Biochemist: Which surface of the target, the ATP synthase epsilon chain from Hyphomicrobiales, does this 77-residue minibinder cover?

The target sequence is: MAELFQFELVSPERQLLSAHVAEVVVPGVEGEFGVLKDHSPLVSTINPGILKVRNDDGGWVEYFVRGGFAEISSGVLSVLAEQAVPVTEISAEQLDLAIRNAEEDLADAKDDNAKQKAEMTLSQLRDVAEALKSA

The starting binder is: PSRRIVKEYLARLRRIFKRVRGNPGASEELLESVGRFGERQARRLMPEEYEEFLKKRGLKEPLTFEEVFELIEEILQ

Predicted structure:
């Protein structure tokens, strides 16, 4: 049995998820980080990218997130995002815009850290685009 | 978006402000990021309240972290 913790994903338009989950991989501005039960408290800015959730049955669900923060407090992970959409619901227009924004971030990057973040976002989004073509 | 969902979103943002404000180890970069994000969200989601707050207090953009925190608290009261 996986150890579970409460995860909440919220945007101004909807609460996308409120559930007990086994793991969340968050695209943080200092790099991707994984959250398991009993992770220490934090507040981190999120990087545009793919947030991944592992359910109690071991299955993964992915969300595109942009703008906002991840907060861990009292055993609850909350992700507050300006934009959040399940990758299964993302439109070609939304995906193309996200890719273009990441390309601009890469072009504007002033240091290796900013460059790496934009490259990771692009890689994740292009993988999503490729996966959607195969479906 | 429903008024309830916007208020819940802003209430969660208020909790993030409280966490960062109460943490002496929070970096200046994190404080600036939270403050700028909060100002943008309040302006976008509650534009009338945002403008009224600025006008009533004689404030100009950009607002400080503390000013944004006060604004969000007033919106949620």
């Amino acid at each position: 049995m996986a150890e579970l913790f409460q995860f909440e994903l919220v945007s101004p338009e909807r609460q996308l998820l409120s559930a007990h989950v086994a793991e969340v991989v968050v695209p943080g501005v200092e790099g991707e980080f994984g959250v398991l039960k009993d992770h220490s408290p934090l507040v981190s800015t999120i990087n545009p990218g793919i947030l991944k959730v592992r359910n109690d049955d071991g299955g993964w669900v992915e969300y595109f997130v942009r703008g906002g923060f991840a907060e861990i407090s009292s055993g609850v992970l909350s992700v507050l995002a300006e934009q959040a959409v399940p990758v299964t619901e993302i439109s070609a227009e939304q995906l193309d815009l996200a890719i273009r924004n990441a390309e601009e971030d890469l072009a504007d990057a002033k240091d290796d850290n900013a460059k790496q973040k934009a490259e990771m976002t692009l890689s994740q989004l292009r993988d999503v685009a490729e996966a959607l073509k195969s479906a | 978006p429903s008024r309830r969902i916007v208020k819940e979103y802003l209430a969660r943002l208020r909790r993030i402000f409280k966490r960062v404000r109460g943490n002496p180890g929070a970096s200046e970069e994190l404080l600036e990021s939270v403050g700028r994000f909060g100002e943008r969200q309040a302006r976008r989601l509650m534009p009338e309240e945002y403008e009224e707050f600025l006008k009533k207090r004689g404030l100009k953009e950009p607002l400080t972290f503390e000013e944004v925190f006060e604004l969000i608290e007033e919106i949620l009261q």

Structural biologist: Its first two helices lie across a face made mostly of strands. The target offers a hydrophobic patch of V43, F69 and L80, the acidic side chains E8, E71 and E82, and a loop at P12 and E13. Every structure here, like the effect of every sequence change, is computed rather than measured.

Biochemist: Does I5->V/L13->H/R15->Y/I16->V undermine what the starting design already does well?

Structural biologist: Yes, predicted binding falls sharply. All four replacements sit in helix 1, where I5 meets the target's E13 and R14, L13 rests on L80, R15 grazes E71, and I16 covers F69 and L80. The variant cannot be placed reliably on the target, so its contacts are unknown. Poorer hydrophobic coverage is a plausible cause, but no replacement can be singled out.

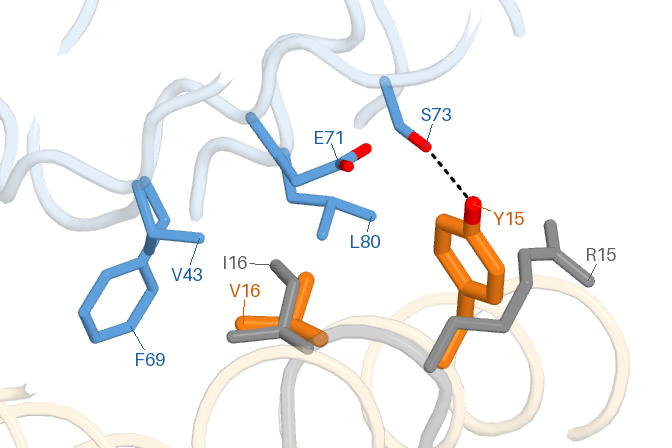
Binder replacements I16->V/R15->Y, with old side chains in gray, new ones in orange, and target V43, F69, E71, S73 and L80 in blue. These views use one predicted model apiece and draw its polar contacts as dashes; the text follows the consensus of the predictions, so the two can differ.

Biochemist: Does L13->V alone strengthen binding?

Structural biologist: No, predicted binding stays about the same, and the starting design remains the current lead. The shorter valine only brushes the target's L80. The binder also loses I16's contact with L80 and R44's salt bridge to E82, while its R19 gains packing against E71.

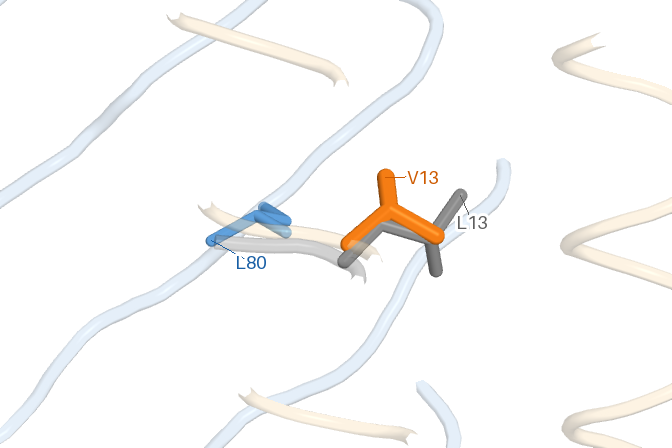
Binder replacement L13->V beside target L80.

Biochemist: Suppose P1->D/Y9->N/Q41->K/L45->E were present. Would this become a poorer binder?

Structural biologist: Yes, a far poorer one in the prediction. Y9 in helix 1 spans the target's S11, P12, L80 and A81, whereas asparagine meets only V10. Position 1 lets go of target E13, and position 45 nearly leaves P12. In helix 2, K41 trades glutamine's hydrogen bond to target E82 for bonds to the backbone of S11 and P12, and the pose shifts. Losing the broad aromatic ring may matter, though its effect is not isolated.

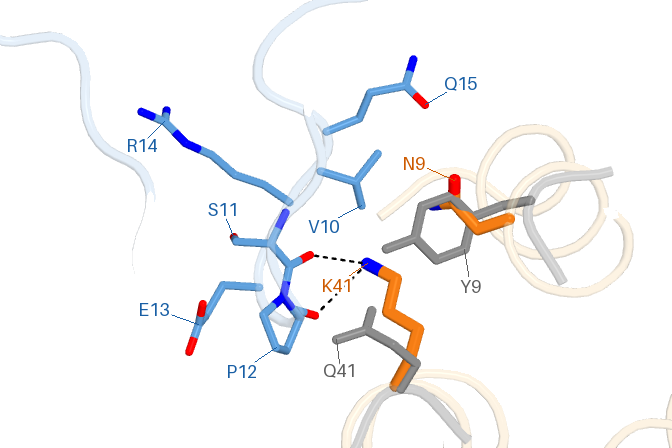
Y9->N/Q41->K near target V10 through Q15, with the old binder laid onto the new pose.

Biochemist: Would the I5->L/F37->D/Q41->D/L45->R variant hurt the binder's grip?

Structural biologist: Yes, it is expected to weaken binding greatly. F37 in helix 2 lies over the target's G67, G68, F69 and E82, and aspartate keeps only F69. D41 puts a negative charge beside target E82, where glutamine makes a hydrogen bond. L5 only skims the target's loop, while R45 still reaches P12. Lost packing and charge repulsion probably both contribute.

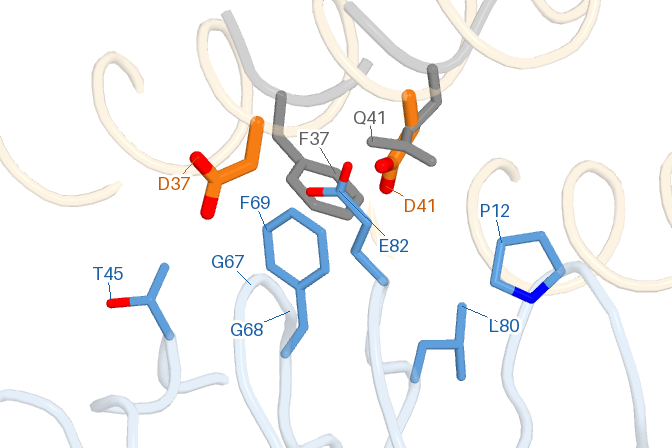
Binder replacements F37->D/Q41->D with target residues including G67, G68, F69 and E82.

Biochemist: Does R19->S undermine what the current lead does well?

Structural biologist: No, it builds on it, with better predicted binding, and becomes the current lead. In helix 1, R19 touches the target's V43, forms a salt bridge with E71 and hydrogen-bonds to the backbone of I72. Serine simply sits against E71 and hydrogen-bonds to it. Those contacts alone don't explain the gain; perhaps the long arginine is awkward to accommodate here.

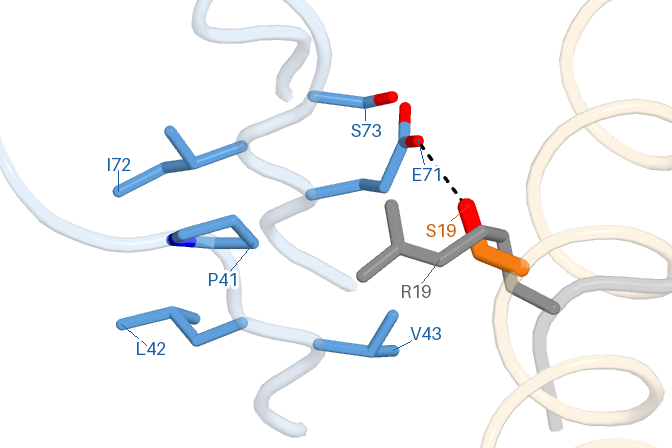
Binder replacement R19->S with target residues including V43, E71 and I72.

Biochemist: Does P1->I/L13->F/S19->D/R40->F strengthen binding?

Structural biologist: No, modelled binding gets much weaker. D19 replaces the hydrogen bond to target E71 with a like charge next to it. F40 touches target E82 but cannot keep arginine's salt bridge, and the binder's Q41 loses E82 too. I1 still meets target E13, and F13 reaches F69 as well as L80. The poorer match to the two glutamates may outweigh that extra packing.

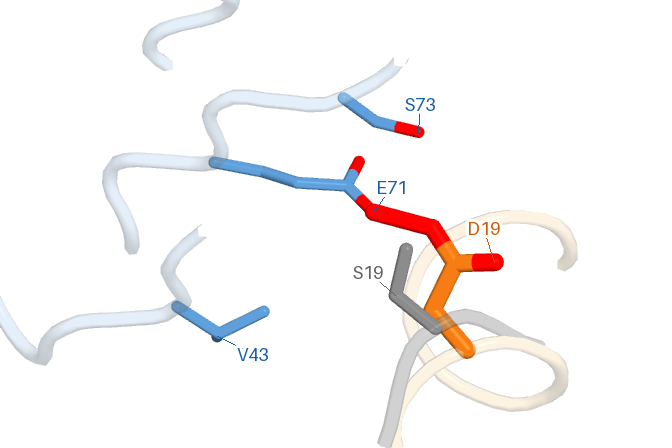
Binder replacement S19->D with target V43, E71 and S73.

Biochemist: Suppose S33->D were present. Would binding suffer?

Structural biologist: No, it is predicted to be about as good as before. Serine and aspartate at this helix 2 position both lie against the target's F69, and the new charge finds no partner. The current lead stays.

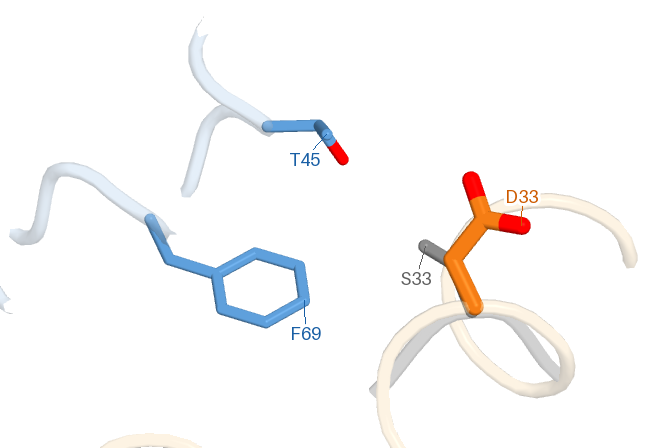
Binder replacement S33->D with target T45 and F69.

Biochemist: Would the V34->L variant hurt the grip?

Structural biologist: No, binding is expected to hold steady. Either side chain reaches from helix 2 to the target's F69, so the extra carbon seems to add little. Valine is kept.

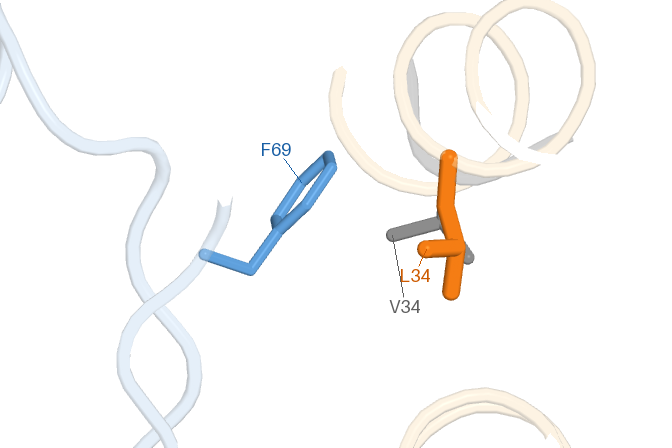
Binder replacement V34->L beside target F69.

Biochemist: Does I5->R/S19->I/S33->D/E51->R undermine the current lead's strengths?

Structural biologist: No, it builds on them: predicted binding improves, and all four replacements are carried forward. In the current lead I5 touches only target R14, whereas the longer R5 runs along P12, E13 and R14. I19 gives up serine's hydrogen bond but packs against both V43 and E71. D33 now hydrogen-bonds to target T45, while position 51 in helix 3 makes no lasting contact either way.

Elsewhere, the binder's Y9 gains packing and a backbone hydrogen bond at A81, and its R15 bonds to S73. Broader coverage may explain the gain, but the credit can't be divided, and S33->D alone makes little difference.

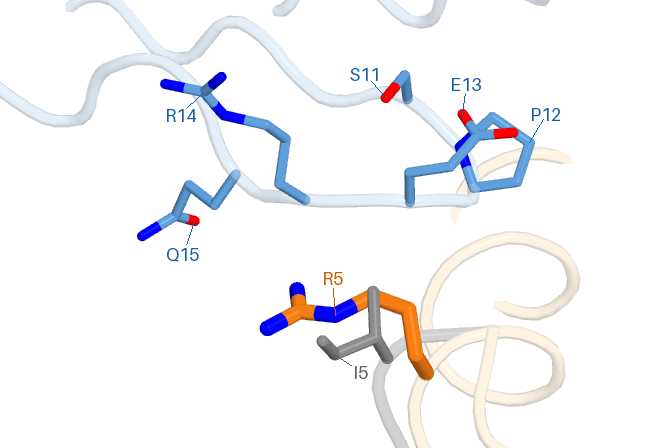
Binder replacement I5->R with target S11, P12, E13, R14 and Q15.

Biochemist: Does I16->V strengthen the binding of this new lead?

Structural biologist: No, computed binding gets weaker, so isoleucine stays. Valine, one carbon smaller, keeps the target's F69 and E71 but no longer reaches L80, and the binder's R15 loses its bond to S73. Isoleucine probably fills this space better, although the L80 contact also disappears with L13->V at no clear cost.

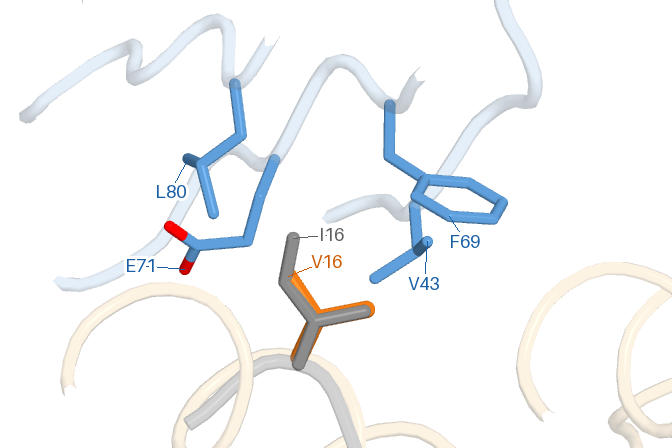
Binder replacement I16->V with target V43, F69, E71 and L80.

Biochemist: Suppose Y9->N/I16->P/L30->M/L45->F were present. Would this be a poorer binder?

Structural biologist: Yes, it is predicted to be far poorer, with no dependable bound arrangement to inspect. The replaced residues cover much of the target's site: Y9 at S11, P12, L80 and A81, I16 at F69, E71 and L80, L30 at V43 and F69, and L45 at P12. Proline lacks the backbone hydrogen that a helix uses for bonding, so it may also distort helix 1.

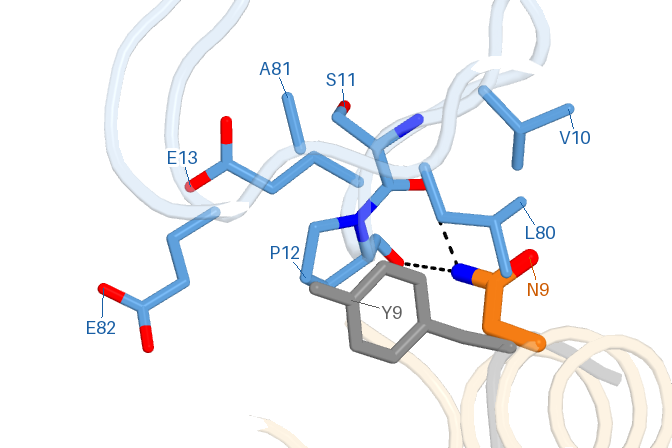
Binder replacement Y9->N with target residues including S11, P12, L80 and A81.

Biochemist: Would the R15->Y/I16->L/D33->T/R44->Y variant hurt the grip?

Structural biologist: Yes, modelled binding weakens greatly. Y15 only grazes the target's E71 and S73, where arginine makes a salt bridge and a hydrogen bond. Y44 loses the salt bridge to E82, and T33 the bond to T45. L16 keeps target F69 but exchanges E71 and L80 for V43, and the binder's Y9 loses A81. Removing so many polar pairings together is a likely cause, though the altered packing may share the blame.

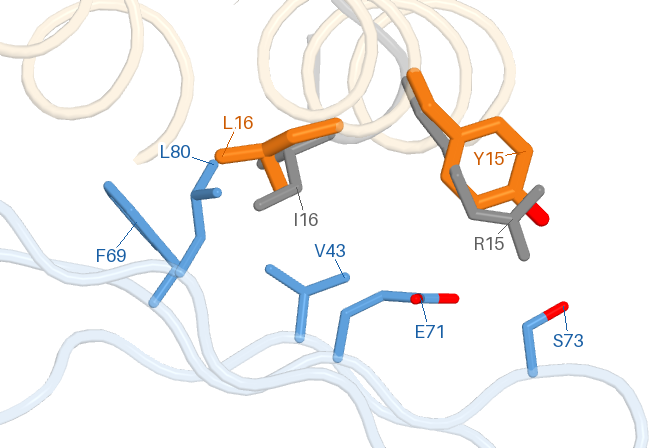
Binder replacements I16->L/R15->Y with target V43, F69, E71, S73 and L80.

Biochemist: Does E61->R undermine what the current lead does well?

Structural biologist: No, it keeps pace in the prediction, though it isn't adopted. This binder loop position has no stable contact with the target before or after, which probably explains why reversing its charge matters so little.

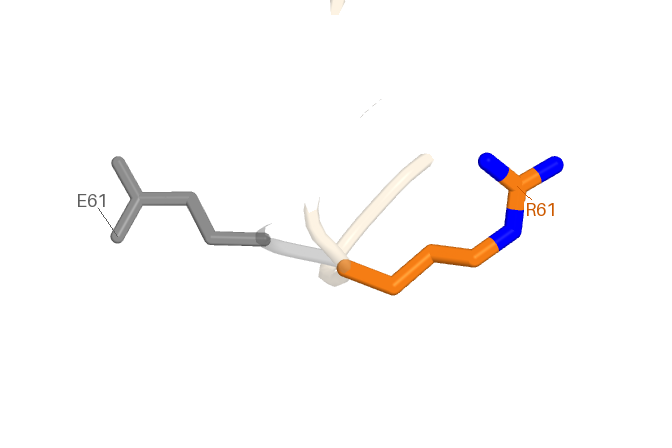
Binder replacement E61->R, with no target residue near enough to draw.

Biochemist: Does T64->S strengthen binding?

Structural biologist: No, predicted binding is about the same, and threonine stays. Neither residue engages the target from this loop. The binder's R15 switches its hydrogen bond from target S73 to S78, suggesting some freedom in its choice of partner.

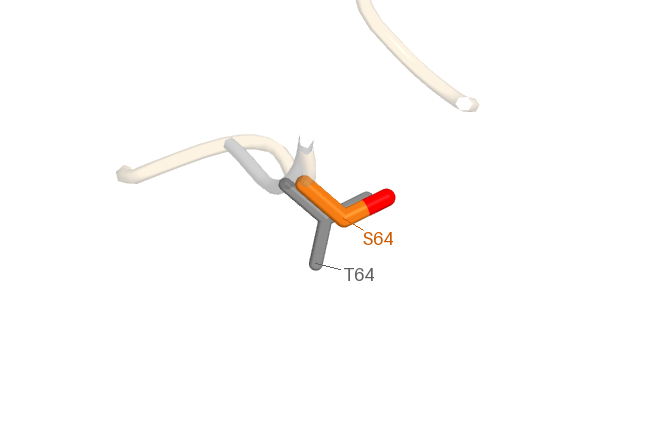
Binder replacement T64->S, with no target residue near enough to draw.

Biochemist: Suppose V34->L were present in the current lead, now that it carries D33. Would it bind more poorly?

Structural biologist: No, it is expected to bind about as well as before. Leucine again takes over valine's contact with target F69, while the binder's I16 loses touch with that ring. The current lead is unchanged.

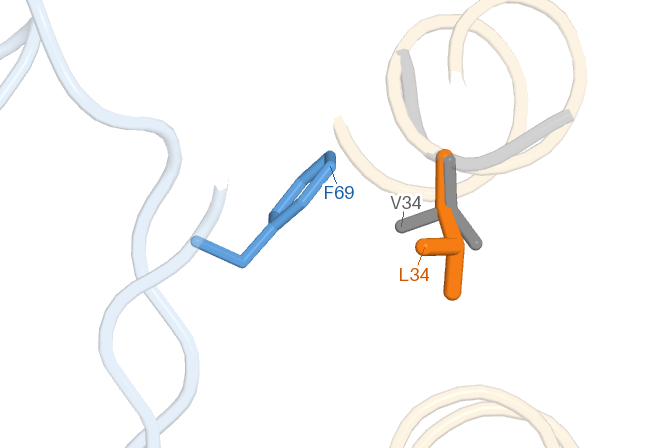
Binder replacement V34->L with target F69.

Biochemist: Would the E29->D/V34->L/E67->Q/V68->A variant hurt the grip?

Structural biologist: No, computed binding holds steady, and none of these is carried forward. Position 29 in helix 2 and positions 67 and 68 in helix 4 have no persistent target contact in either form, and L34 stays on F69. The binder's R15 loses its bond to S73 and its I16 leaves F69, apparently at little cost.

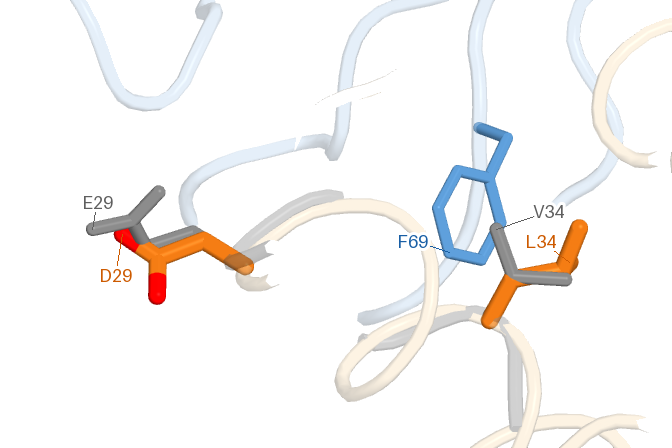
Binder replacements V34->L/E29->D with target F69.

Biochemist: Which design comes out best overall?

Structural biologist: The one carrying I5->R/R19->I/S33->D/E51->R relative to the start, with position 19 passing through serine. Its predicted binding is far better than the starting design's, and its interface is modelled with confidence.

Its sequence is: PSRRRVKEYLARLRRIFKIVRGNPGASEELLEDVGRFGERQARRLMPEEYREFLKKRGLKEPLTFEEVFELIEEILQ

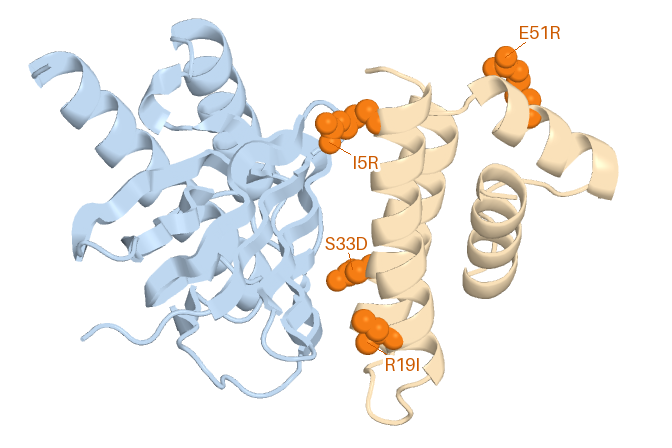
The whole final complex, with the target in pale blue, the binder in pale orange and side chains that differ from the start as orange spheres.

Biochemist: So what does this target want from a binder?

Structural biologist: The predictions favor a hydrophobic center with polar partners around it. On the binder, that means aromatic Y9 across the target's P12, L80 and A81, aromatic F37 over G67 to F69, and aliphatic L13, I16, L30 and V34 on the hydrophobic patch. Position 16 prefers isoleucine to valine, whereas 13 tolerates valine and 34 leucine.

Around that center, they favor binder arginines at 12, 15, 40 and 44 facing the target's E8, E71 and E82, with Q41 bonding to E82. Serine does better than arginine at 19, and isoleucine there does well together with R5 along the target's loop and D33 at T45.

They argue against aspartate at binder positions 19 or 41, beside the target's glutamates, and against losing the aromatic rings or the salt bridges from 15 and 40, or putting proline in helix 1. Each of those warnings rests on variants with several replacements at once.